# Designing a minibinder against a bacterial acyl-CoA thioester hydrolase

The target is a bacterial acyl-CoA thioester hydrolase, or possibly one domain of it.

Target sequence: MTDTSTDLPGLDDFPARSRDKLRYGDTDRQGHVNNAVFSTLLETGRVELLYPGDGTTMSDEGAAWVIVRIELDLVGEITWPGSVDIGTRVAKVGRSSVTMQQGLFQDGRAVARATTVIVQMDDKTRGSRPLSEELAERFRALQG

Starting binder sequence: GRLRITIYLPPGLSEEERKRAAALARKLIKEMLRLLGRKAKKIFPNPSYDSELDRYYVEFVIIN

This is the structural model for those sequences.
């Protein structure tokens, strides 16, 4: 959920940052960047936060994440050639859920903002499962 | 379970620009569903207006 009392965030307001180079294949037949690229870039940012590559995983044993809400604000166009910067932060840690906020930037200009809510689900029961306190604390450390 | 996707369209669009943006938003939702392995069972066909933000948006709710 976007906090409307906050000025528009810049890339530096996100503690987790990544960057993807656009491919020629990301353009449509008219030379415009395919809007599907937005979802791929946002996914990259979420995955890098959830699986940071240091041997740890942001998940409890026997659980998996399910997205239950995506709110996307398309504020500009992505142009090719070039790269897109991806900012990701934790906005809220709930009992069984985490709210993430993301921004996509090209050359310092915001092109998209997103809010995504994920819920931890037990692999066996398929019901929602509260975050362990250890996992919740790890997410709180990533709040921006 | 339930998934709700909301896409806000850029502000200040003409009616024709808004129609094109809504169409692109619907295509983006379809790609998001494909990536998530989800198939839409129920569609609420709204471009709707959010008066507090002065923004139009498209919204889909998927129920498994």
């Amino acid at each position: 959920m976007t906090d409307t009392s906050t000025d528009l965030p810049g890339l530096d307001d996100f503690p987790a940052r990544s960057r993807d180079k656009l491919r020629y294949g990301d353009t449509d037949r008219q030379g415009h960047v395919n809007n599907a690229v937005f979802s791929t870039l946002l996914e990259t940012g979420r995955v890098e936060l959830l699986y940071p590559g240091d041997g740890t995983t942001m998940s409890d044993e026997g659980a998996a994440w399910v997205i239950v809400r995506i709110e996307l604000d398309l504020v500009g166009e992505i142009t090719w050639p070039g790269s897109v910067d991806i900012g990701t932060r934790v906005a809220k840690v709930g009992r069984s859920s985490v709210t993430m906020q993301q921004g996509l930037f090209q050359d310092g200009r915001a092109v998209a903002r997103a809010t995504t809510v994920i819920v931890q689900m037990d692999d066996k029961t398929r019901g929602s499962r509260p975050l362990s306190e250890e996992l919740a604390e790890r997410f709180r450390a990533l709040q921006g | 379970g339930r998934l709700r996707i909301t896409i806000y369209l850029p502000p200040g669009l003409s009616e024709e620009e808004r129609k094109r943006a809504a169409a692109l938003a619907r295509k983006l939702i379809k790609e998001m569903l494909r990536l998530l392995g989800r198939k839409a069972k129920k569609i609420f066909p709204n471009p709707s207006y959010d008066s507090e933000l002065d923004r139009y948006y498209v919204e889909f709710v998927i129920i498994n």

Every structure here is a computed model of target and binder together, and every binding outcome is predicted from those models rather than measured.

## 1. Binder positions 5, 35 and 55

The variant I5M, L35K, R55P scores far below the starting design and is dropped. Originally, binder Ile5 packs against target Ile70, Leu35 rests on target Ser39, and Arg55 forms a salt bridge with target Asp73. The variant cannot be placed reliably on the target. Proline removes the bridging charge and fits poorly in a strand, but any of the three substitutions could be responsible.

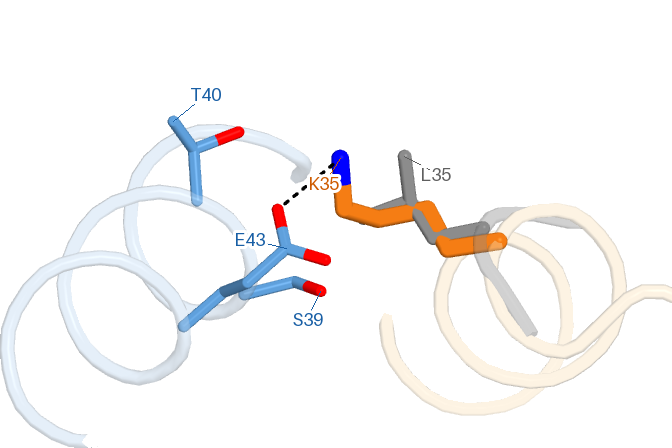
L35K beside target Ser39, Thr40 and Glu43, with the old side chain gray, the new one orange and target residues blue. These views use one predicted model apiece and draw its polar contacts as dashes; only those that persist from model to model count as bonds in the text.

## 2. Binder positions 22 and 32

With A22E and M32F, predicted binding is essentially unchanged, so the starting sequence remains the working design. Helix position 22 makes no lasting contact either way. Phe32 keeps the methionine's contacts with target Ser39 and Ile70 and also reaches Leu42 and Leu72. A ring evidently fits, yet the added packing brings no net gain.

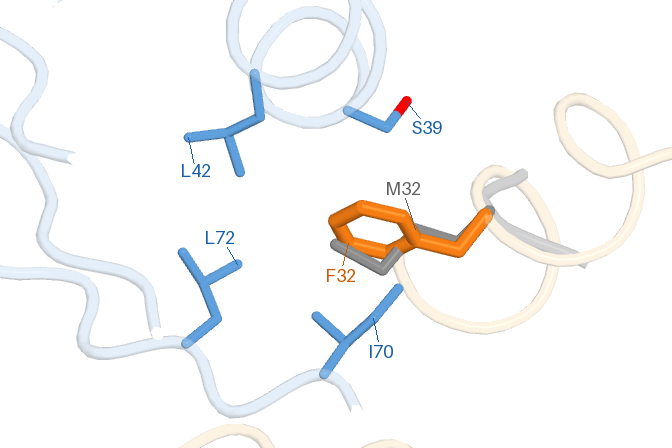
M32F with target Ser39, Leu42, Ile70 and Leu72.

## 3. Binder positions 5 and 6

I5W and T6D are predicted to weaken binding greatly and are discarded. Both lie in the binder's first strand, where Thr6 forms backbone hydrogen bonds with target Ile70 and Leu72 and packs against Glu71. No dependable complex emerges. Tryptophan may crowd target Ile70, while aspartate, a poor strand former, would put negative charge beside Glu71.

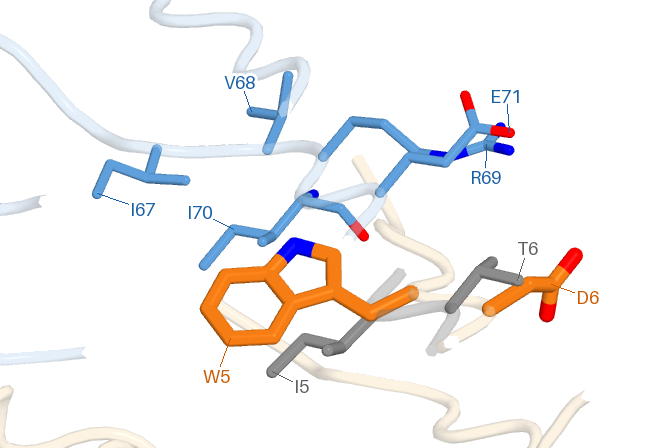
T6D and I5W laid onto the earlier design's pose, along target Ile67 to Glu71.

## 4. Binder positions 24 and 28

The predicted effect of L24K with L28P is negative, and neither is kept. Binder Leu28 packs against target Leu72 and Leu74, whereas Pro28 meets only Asn35. Lys24 loses the leucine's faint contact with that asparagine. Proline probably costs hydrophobic packing and may also distort the binder's helix.

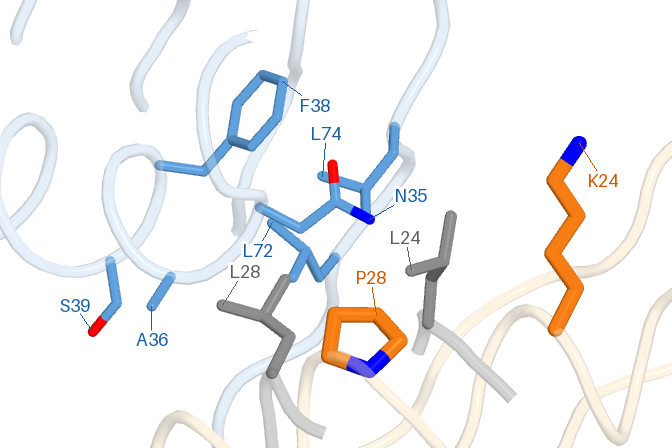
L28P and L24K near target Asn35, Leu72 and Leu74.

## 5. Binder positions 7, 9 and 31

Together, I7E, L9M and E31P score far below the working design, which stands. Binder Ile7 lies against target Leu72 and Leu74, Glu31 touches target Ala36, and Leu9 has no stable partner. The variant's placement is uncertain, but a charge against two leucines and a proline within the helix are both plausible liabilities.

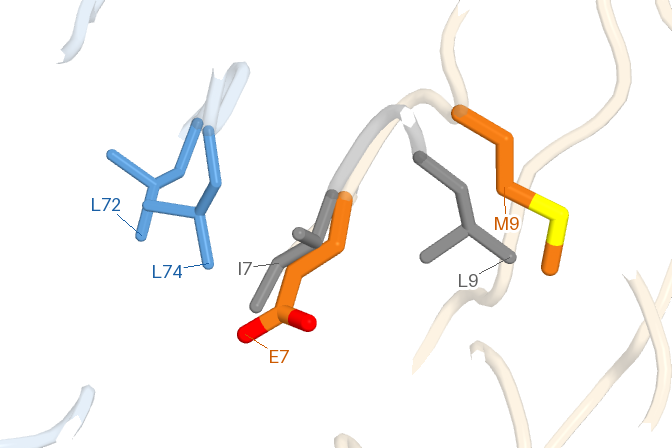
I7E and L9M with target Leu72 and Leu74.

## 6. Binder positions 6 and 32

A variant carrying T6M and M32S is predicted to bind much worse and is set aside. It has no trustworthy binding mode to inspect. Serine is probably too short to replace the methionine's packing on target Ile70, and losing the strand-favoring threonine may loosen the pairing with the target's strand.

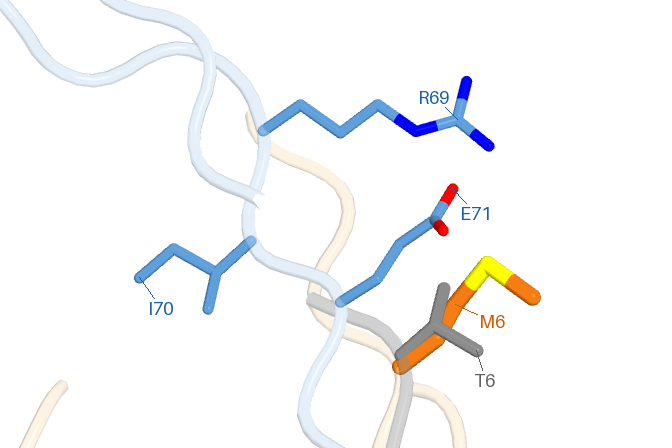
T6M beside target Arg69, Ile70 and Glu71.

## 7. Binder positions 7, 8 and 10

For I7F, Y8R and P10G, the predicted effect is strongly negative, so the working design stays. Binder Tyr8 packs against target Glu71 and hydrogen-bonds to Leu72 through the backbone, while Pro10 grazes target Leu74. The variant yields no reliable complex. A ring may fit badly in Ile7's place, and glycine may leave the strand's end too flexible.

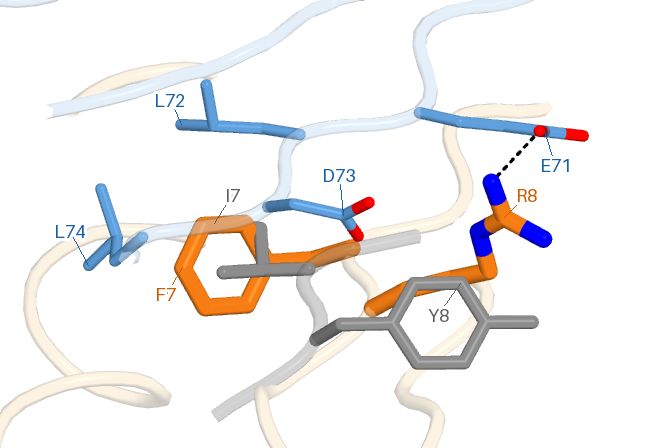
Y8R and I7F along target Glu71, Leu72, Asp73 and Leu74.

## 8. Binder positions 4 and 6

R4E and T6K are predicted to strengthen binding, and this variant becomes the working design. Binder Arg4 sits close to target Arg69, like charge against like, whereas Glu4 forms a salt bridge with it. Lys6 still packs against target Glu71, although its own positive charge now lies near Arg69. Both positions retain their backbone hydrogen bonds. The charge reversal at position 4 is the likelier source of the gain, but it is not tested alone.

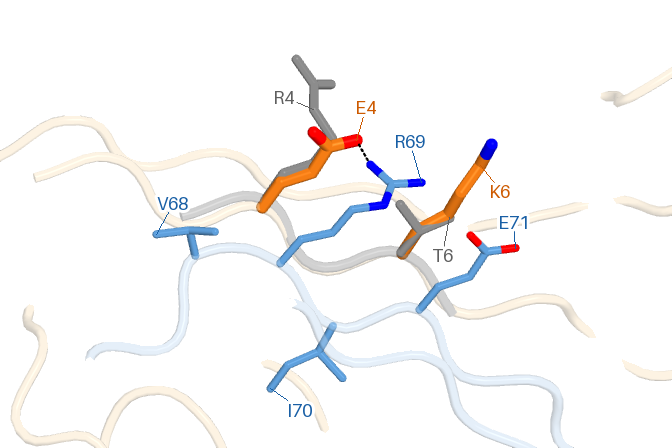
T6K and R4E along target Val68, Arg69, Ile70 and Glu71.

## 9. Binder positions 24, 28 and 36

Adding L24E, L28F and L36Q gives a variant that scores above the working design and replaces it. Binder Leu28 touches target Asn35, Phe38, Leu72 and Leu74 in the preceding model. Phe28 gives up Leu74 but adds Ser39, Leu42 and Ile70, suggesting that the ring better fills the space between the target's helix and strand. Glu24 packs against target Asn35 in place of a backbone hydrogen bond, and Gln36 keeps the contact with target Ile67.

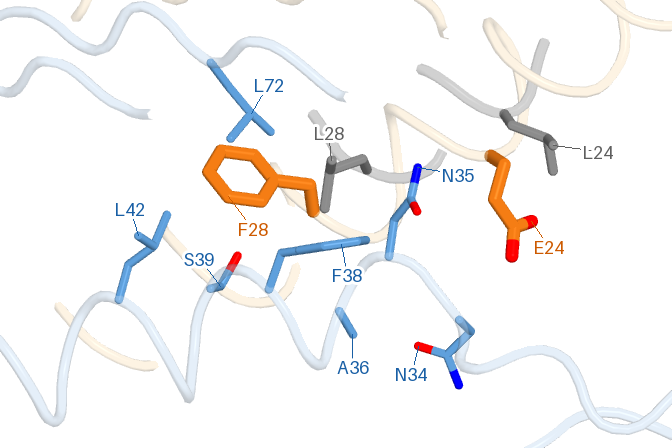
L28F and L24E among target Asn35, Phe38, Ser39, Leu42 and Leu72.

## 10. Binder positions 6, 24 and 28

The reversions K6T, E24L and F28L are predicted to weaken binding and are not adopted. Binder Thr6 hydrogen-bonds to target Arg69 but no longer packs against Glu71. Leu24 only brushes target Asn35, and Leu28 fails to reach Leu42 and Ile70. Since Glu4 and Gln36 remain, at least one of the three replaced residues appears to contribute.

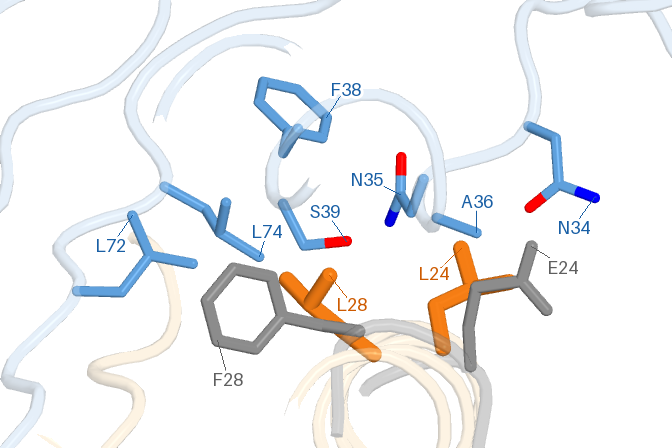
F28L and E24L near target Asn35, Phe38, Ser39 and Leu72.

## 11. Binder positions 4 and 59

The pair E4D and E59D scores far below the working design and is rejected. Binder Asp4 keeps its backbone bonds to target Val68 and Ile70 and touches Arg69, but the salt bridge is gone. Binder Ile5, Arg38 and Arg55 also lose contacts. Position 59 stays clear of the target, so the likely lesson is that position 4 needs reach as well as charge, though an effect on the binder's fold is possible.

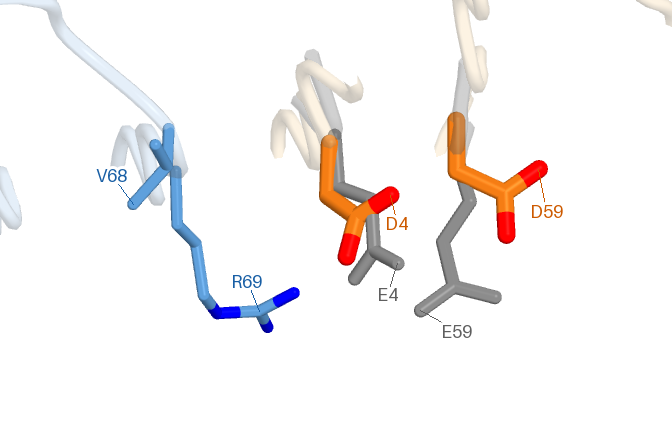
E4D and E59D, with target Val68 and Arg69.

## 12. Binder positions 7 and 31

I7L with E31A has a large negative predicted effect, and neither carries forward. Binder Leu7 still touches target Leu72 and Leu74, but neighboring Tyr8 loses its packing on Glu71 and its backbone bond to Leu74. Ala31 gives up the glutamate's contacts with target Ala36 and Ser39. Both the strand pairing and the helix contact appear to suffer, and their costs cannot be separated.

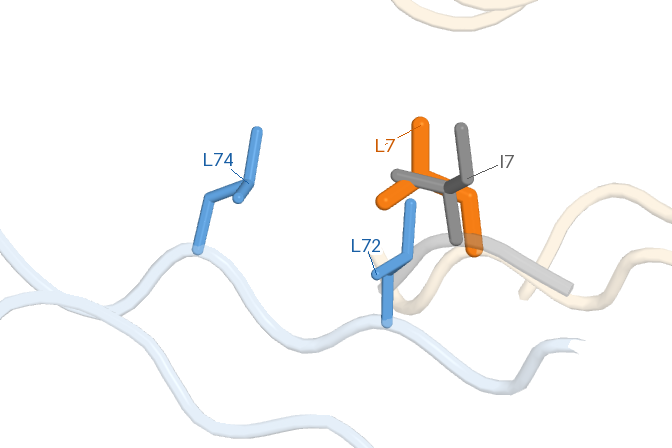
I7L against target Leu72 and Leu74.

## 13. Binder positions 9 and 18

With L9Y and R18K, the binder is predicted to bind better, and both enter the working design. Binder Leu9 only skims target Leu74, whereas Tyr9 packs against it, although Ile5 loses contact with target Ile70. Position 18 has no persistent partner before or after. The larger ring covering a hydrophobic side chain is therefore the more plausible explanation.

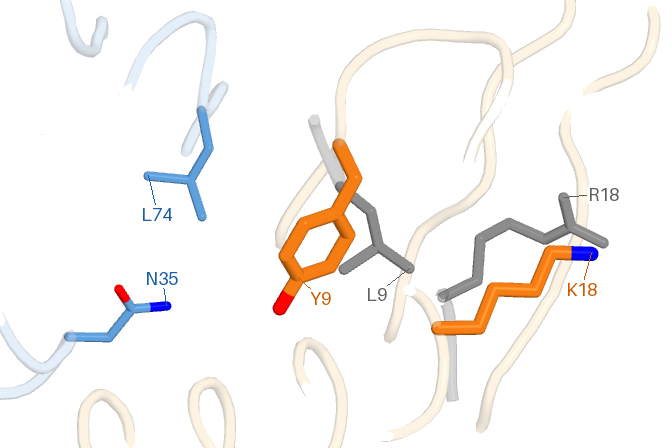
L9Y and R18K, with target Asn35 and Leu74.

## 14. Binder positions 28 and 36

The variant F28V, Q36M scores below the working design and goes no further. Binder Val28 still meets target Asn35 and Ser39 but loses Phe38, Leu42, Ile70 and Leu72. Met36 touches target Ile67 just as glutamine does. The smaller side chain at position 28 probably leaves the hydrophobic patch underfilled.

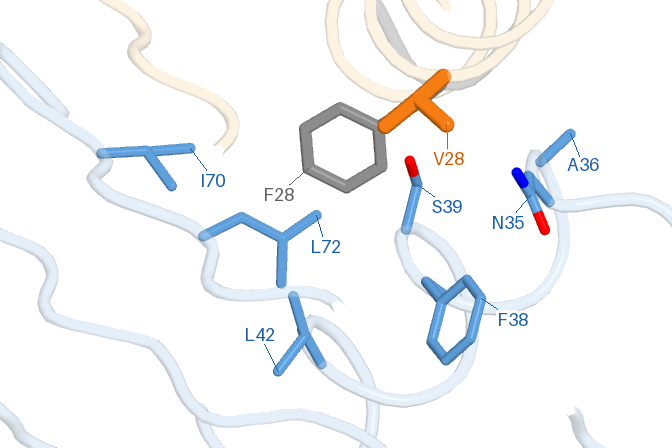
F28V facing target Asn35, Phe38, Leu42, Ile70 and Leu72.

## 15. Binder positions 2 and 32

R2S and M32R are predicted to weaken binding sharply, so both are dropped. Binder position 2 has only marginal contact with target Val68 in either form. Arg32 retains target Ile70 but loses Ser39 and brings positive charge close to Arg46. Binder Phe28 also loses target Phe38 and Leu42, consistent with repulsion shifting the helix.

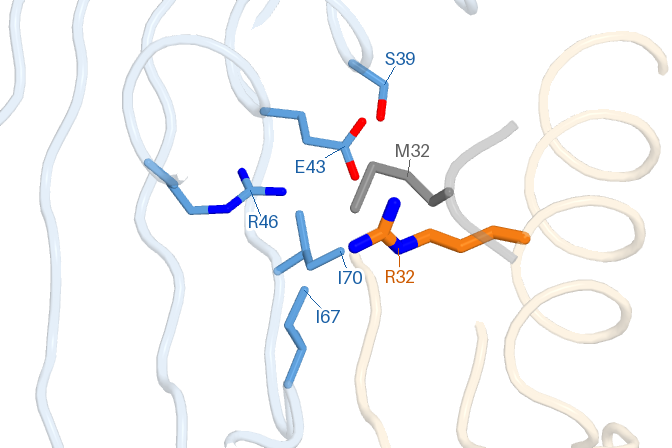
M32R near target Ser39, Arg46 and Ile70.

## 16. Binder positions 32 and 45

The predicted effect of M32E with P45M is positive, and the working design takes both. Like methionine, binder Glu32 packs against target Ile70, but it also hydrogen-bonds to Ser39 and forms a salt bridge with Arg46. Elsewhere, binder Tyr9 and Glu31 gain hydrogen bonds to target Asn35 and Thr40, respectively. Position 45 stays off the interface. The contrast with Arg32 suggests that charge complementarity matters here, though Met45 could act indirectly.

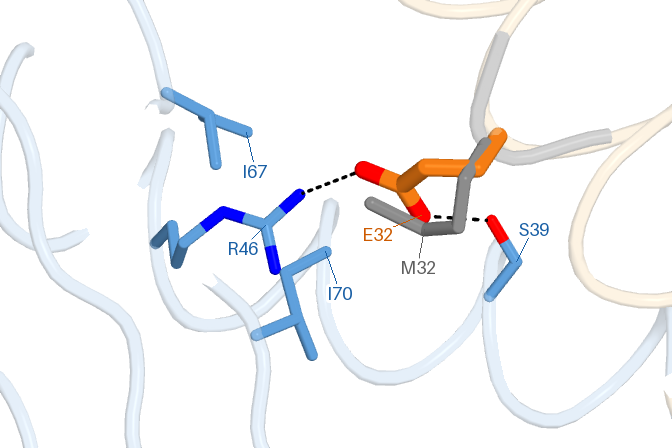
M32E with target Ser39, Arg46, Ile67 and Ile70.

## 17. Binder positions 28 and 36

Combining F28Y and Q36Y gives a variant that is predicted to bind worse and is not retained. Binder Tyr28 keeps most of the phenylalanine's contacts but loses target Leu42. Tyr36 still touches target Ile67 and adds a hydrogen bond to Arg46, while binder Glu32 loses its backbone bond to target Ser39. The hydroxyl at position 28 may suit its hydrophobic surroundings poorly, but these modest changes do not settle the cause.

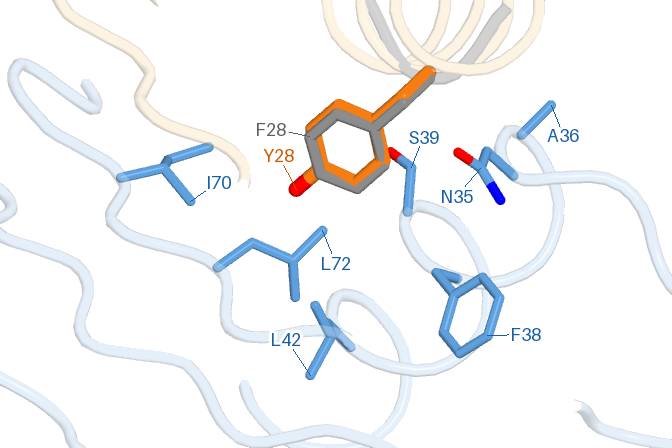
F28Y among target Asn35, Phe38, Ser39, Leu42 and Leu72.

## 18. Binder positions 28 and 32

F28A with E32F scores below the working design, which is left as it is. Binder Ala28 reaches only target Asn35 and Ala36. Phe32 packs against target Ile67 and Ile70 but cannot reproduce the glutamate's bonds to Ser39 and Arg46. Binder Glu24 also loses target Asn34 and Asn35. A ring at position 32 apparently cannot make up for these combined losses.

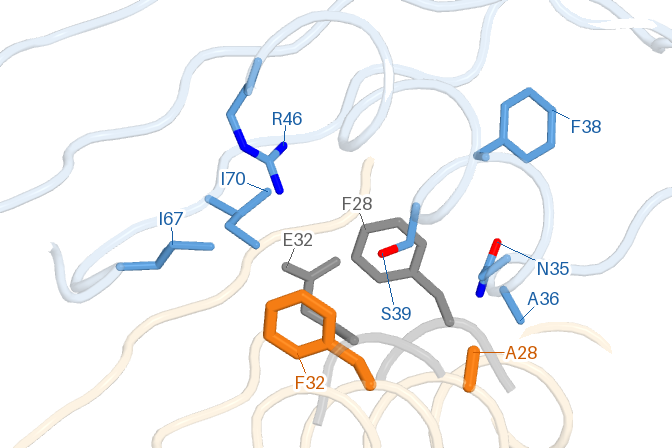
F28A and E32F near target Asn35, Ser39, Arg46, Ile67 and Ile70.

## 19. Binder positions 9 and 28

Y9D and F28Y together are predicted to bind much worse and are discarded. Binder Asp9 loses the hydrogen bond to target Asn35 and scarcely reaches Leu74. Tyr28 loses target Asn35 and Leu42, and the salt bridge from binder Glu4 to target Arg69 disappears. F28Y comes with a smaller drop in variant 17, which suggests that a short, charged residue at position 9 adds its own cost.

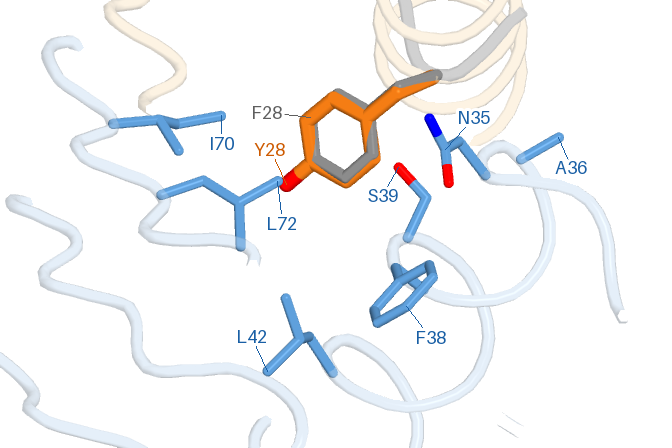
F28Y beside target Phe38, Ser39, Leu42 and Leu72.

## The best design and what the target favors

Variant 16 is the best design overall, scoring far above the start with a confidently modeled interface. It carries R4E, T6K, L9Y, R18K, L24E, L28F, M32E, L36Q and P45M.

Final binder sequence: GRLEIKIYYPPGLSEEEKKRAAAEARKFIKEELRLQGRKAKKIFMNPSYDSELDRYYVEFVIIN

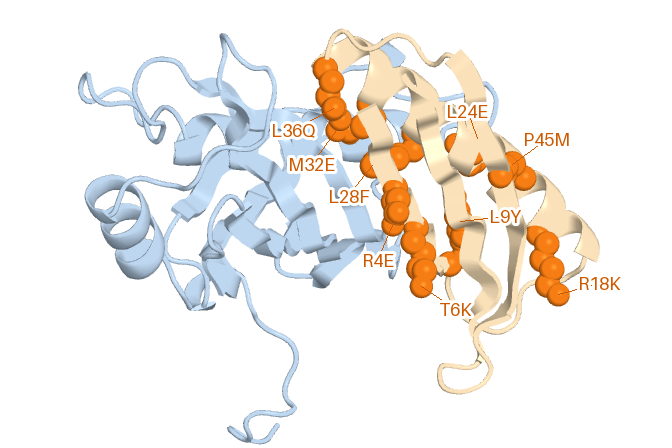
The whole final complex, with the target pale blue, the binder pale orange and side chains that differ from the start as orange spheres.

The predictions favor a binder strand whose positions 4, 6 and 8 pair with the backbone of target Val68, Ile70, Leu72 and Leu74. Along it, they favor a glutamate long enough to reach target Arg69 at position 4, isoleucines at 5 and 7 against the hydrophobic side chains, and tyrosines at 8 and 9 against Glu71 and Leu74. Lys6 is compatible with this pairing, and binder Arg55 supplies a salt bridge to target Asp73.

On the binder's helix, the predictions favor phenylalanine at 28 against target Phe38, Leu42 and Leu72, and glutamate at 32 facing Ser39 and Arg46. Glu24 and Glu31 add contacts around target Asn35 and Thr40.

The changes to avoid are positive charge at 32, aspartate at 4 or 9, replacing Ile7 or Phe28, and proline within the contacting helix or strands. Because every variant combines substitutions, these preferences are inferences about predicted binding, best supported at positions 4, 9, 28 and 32.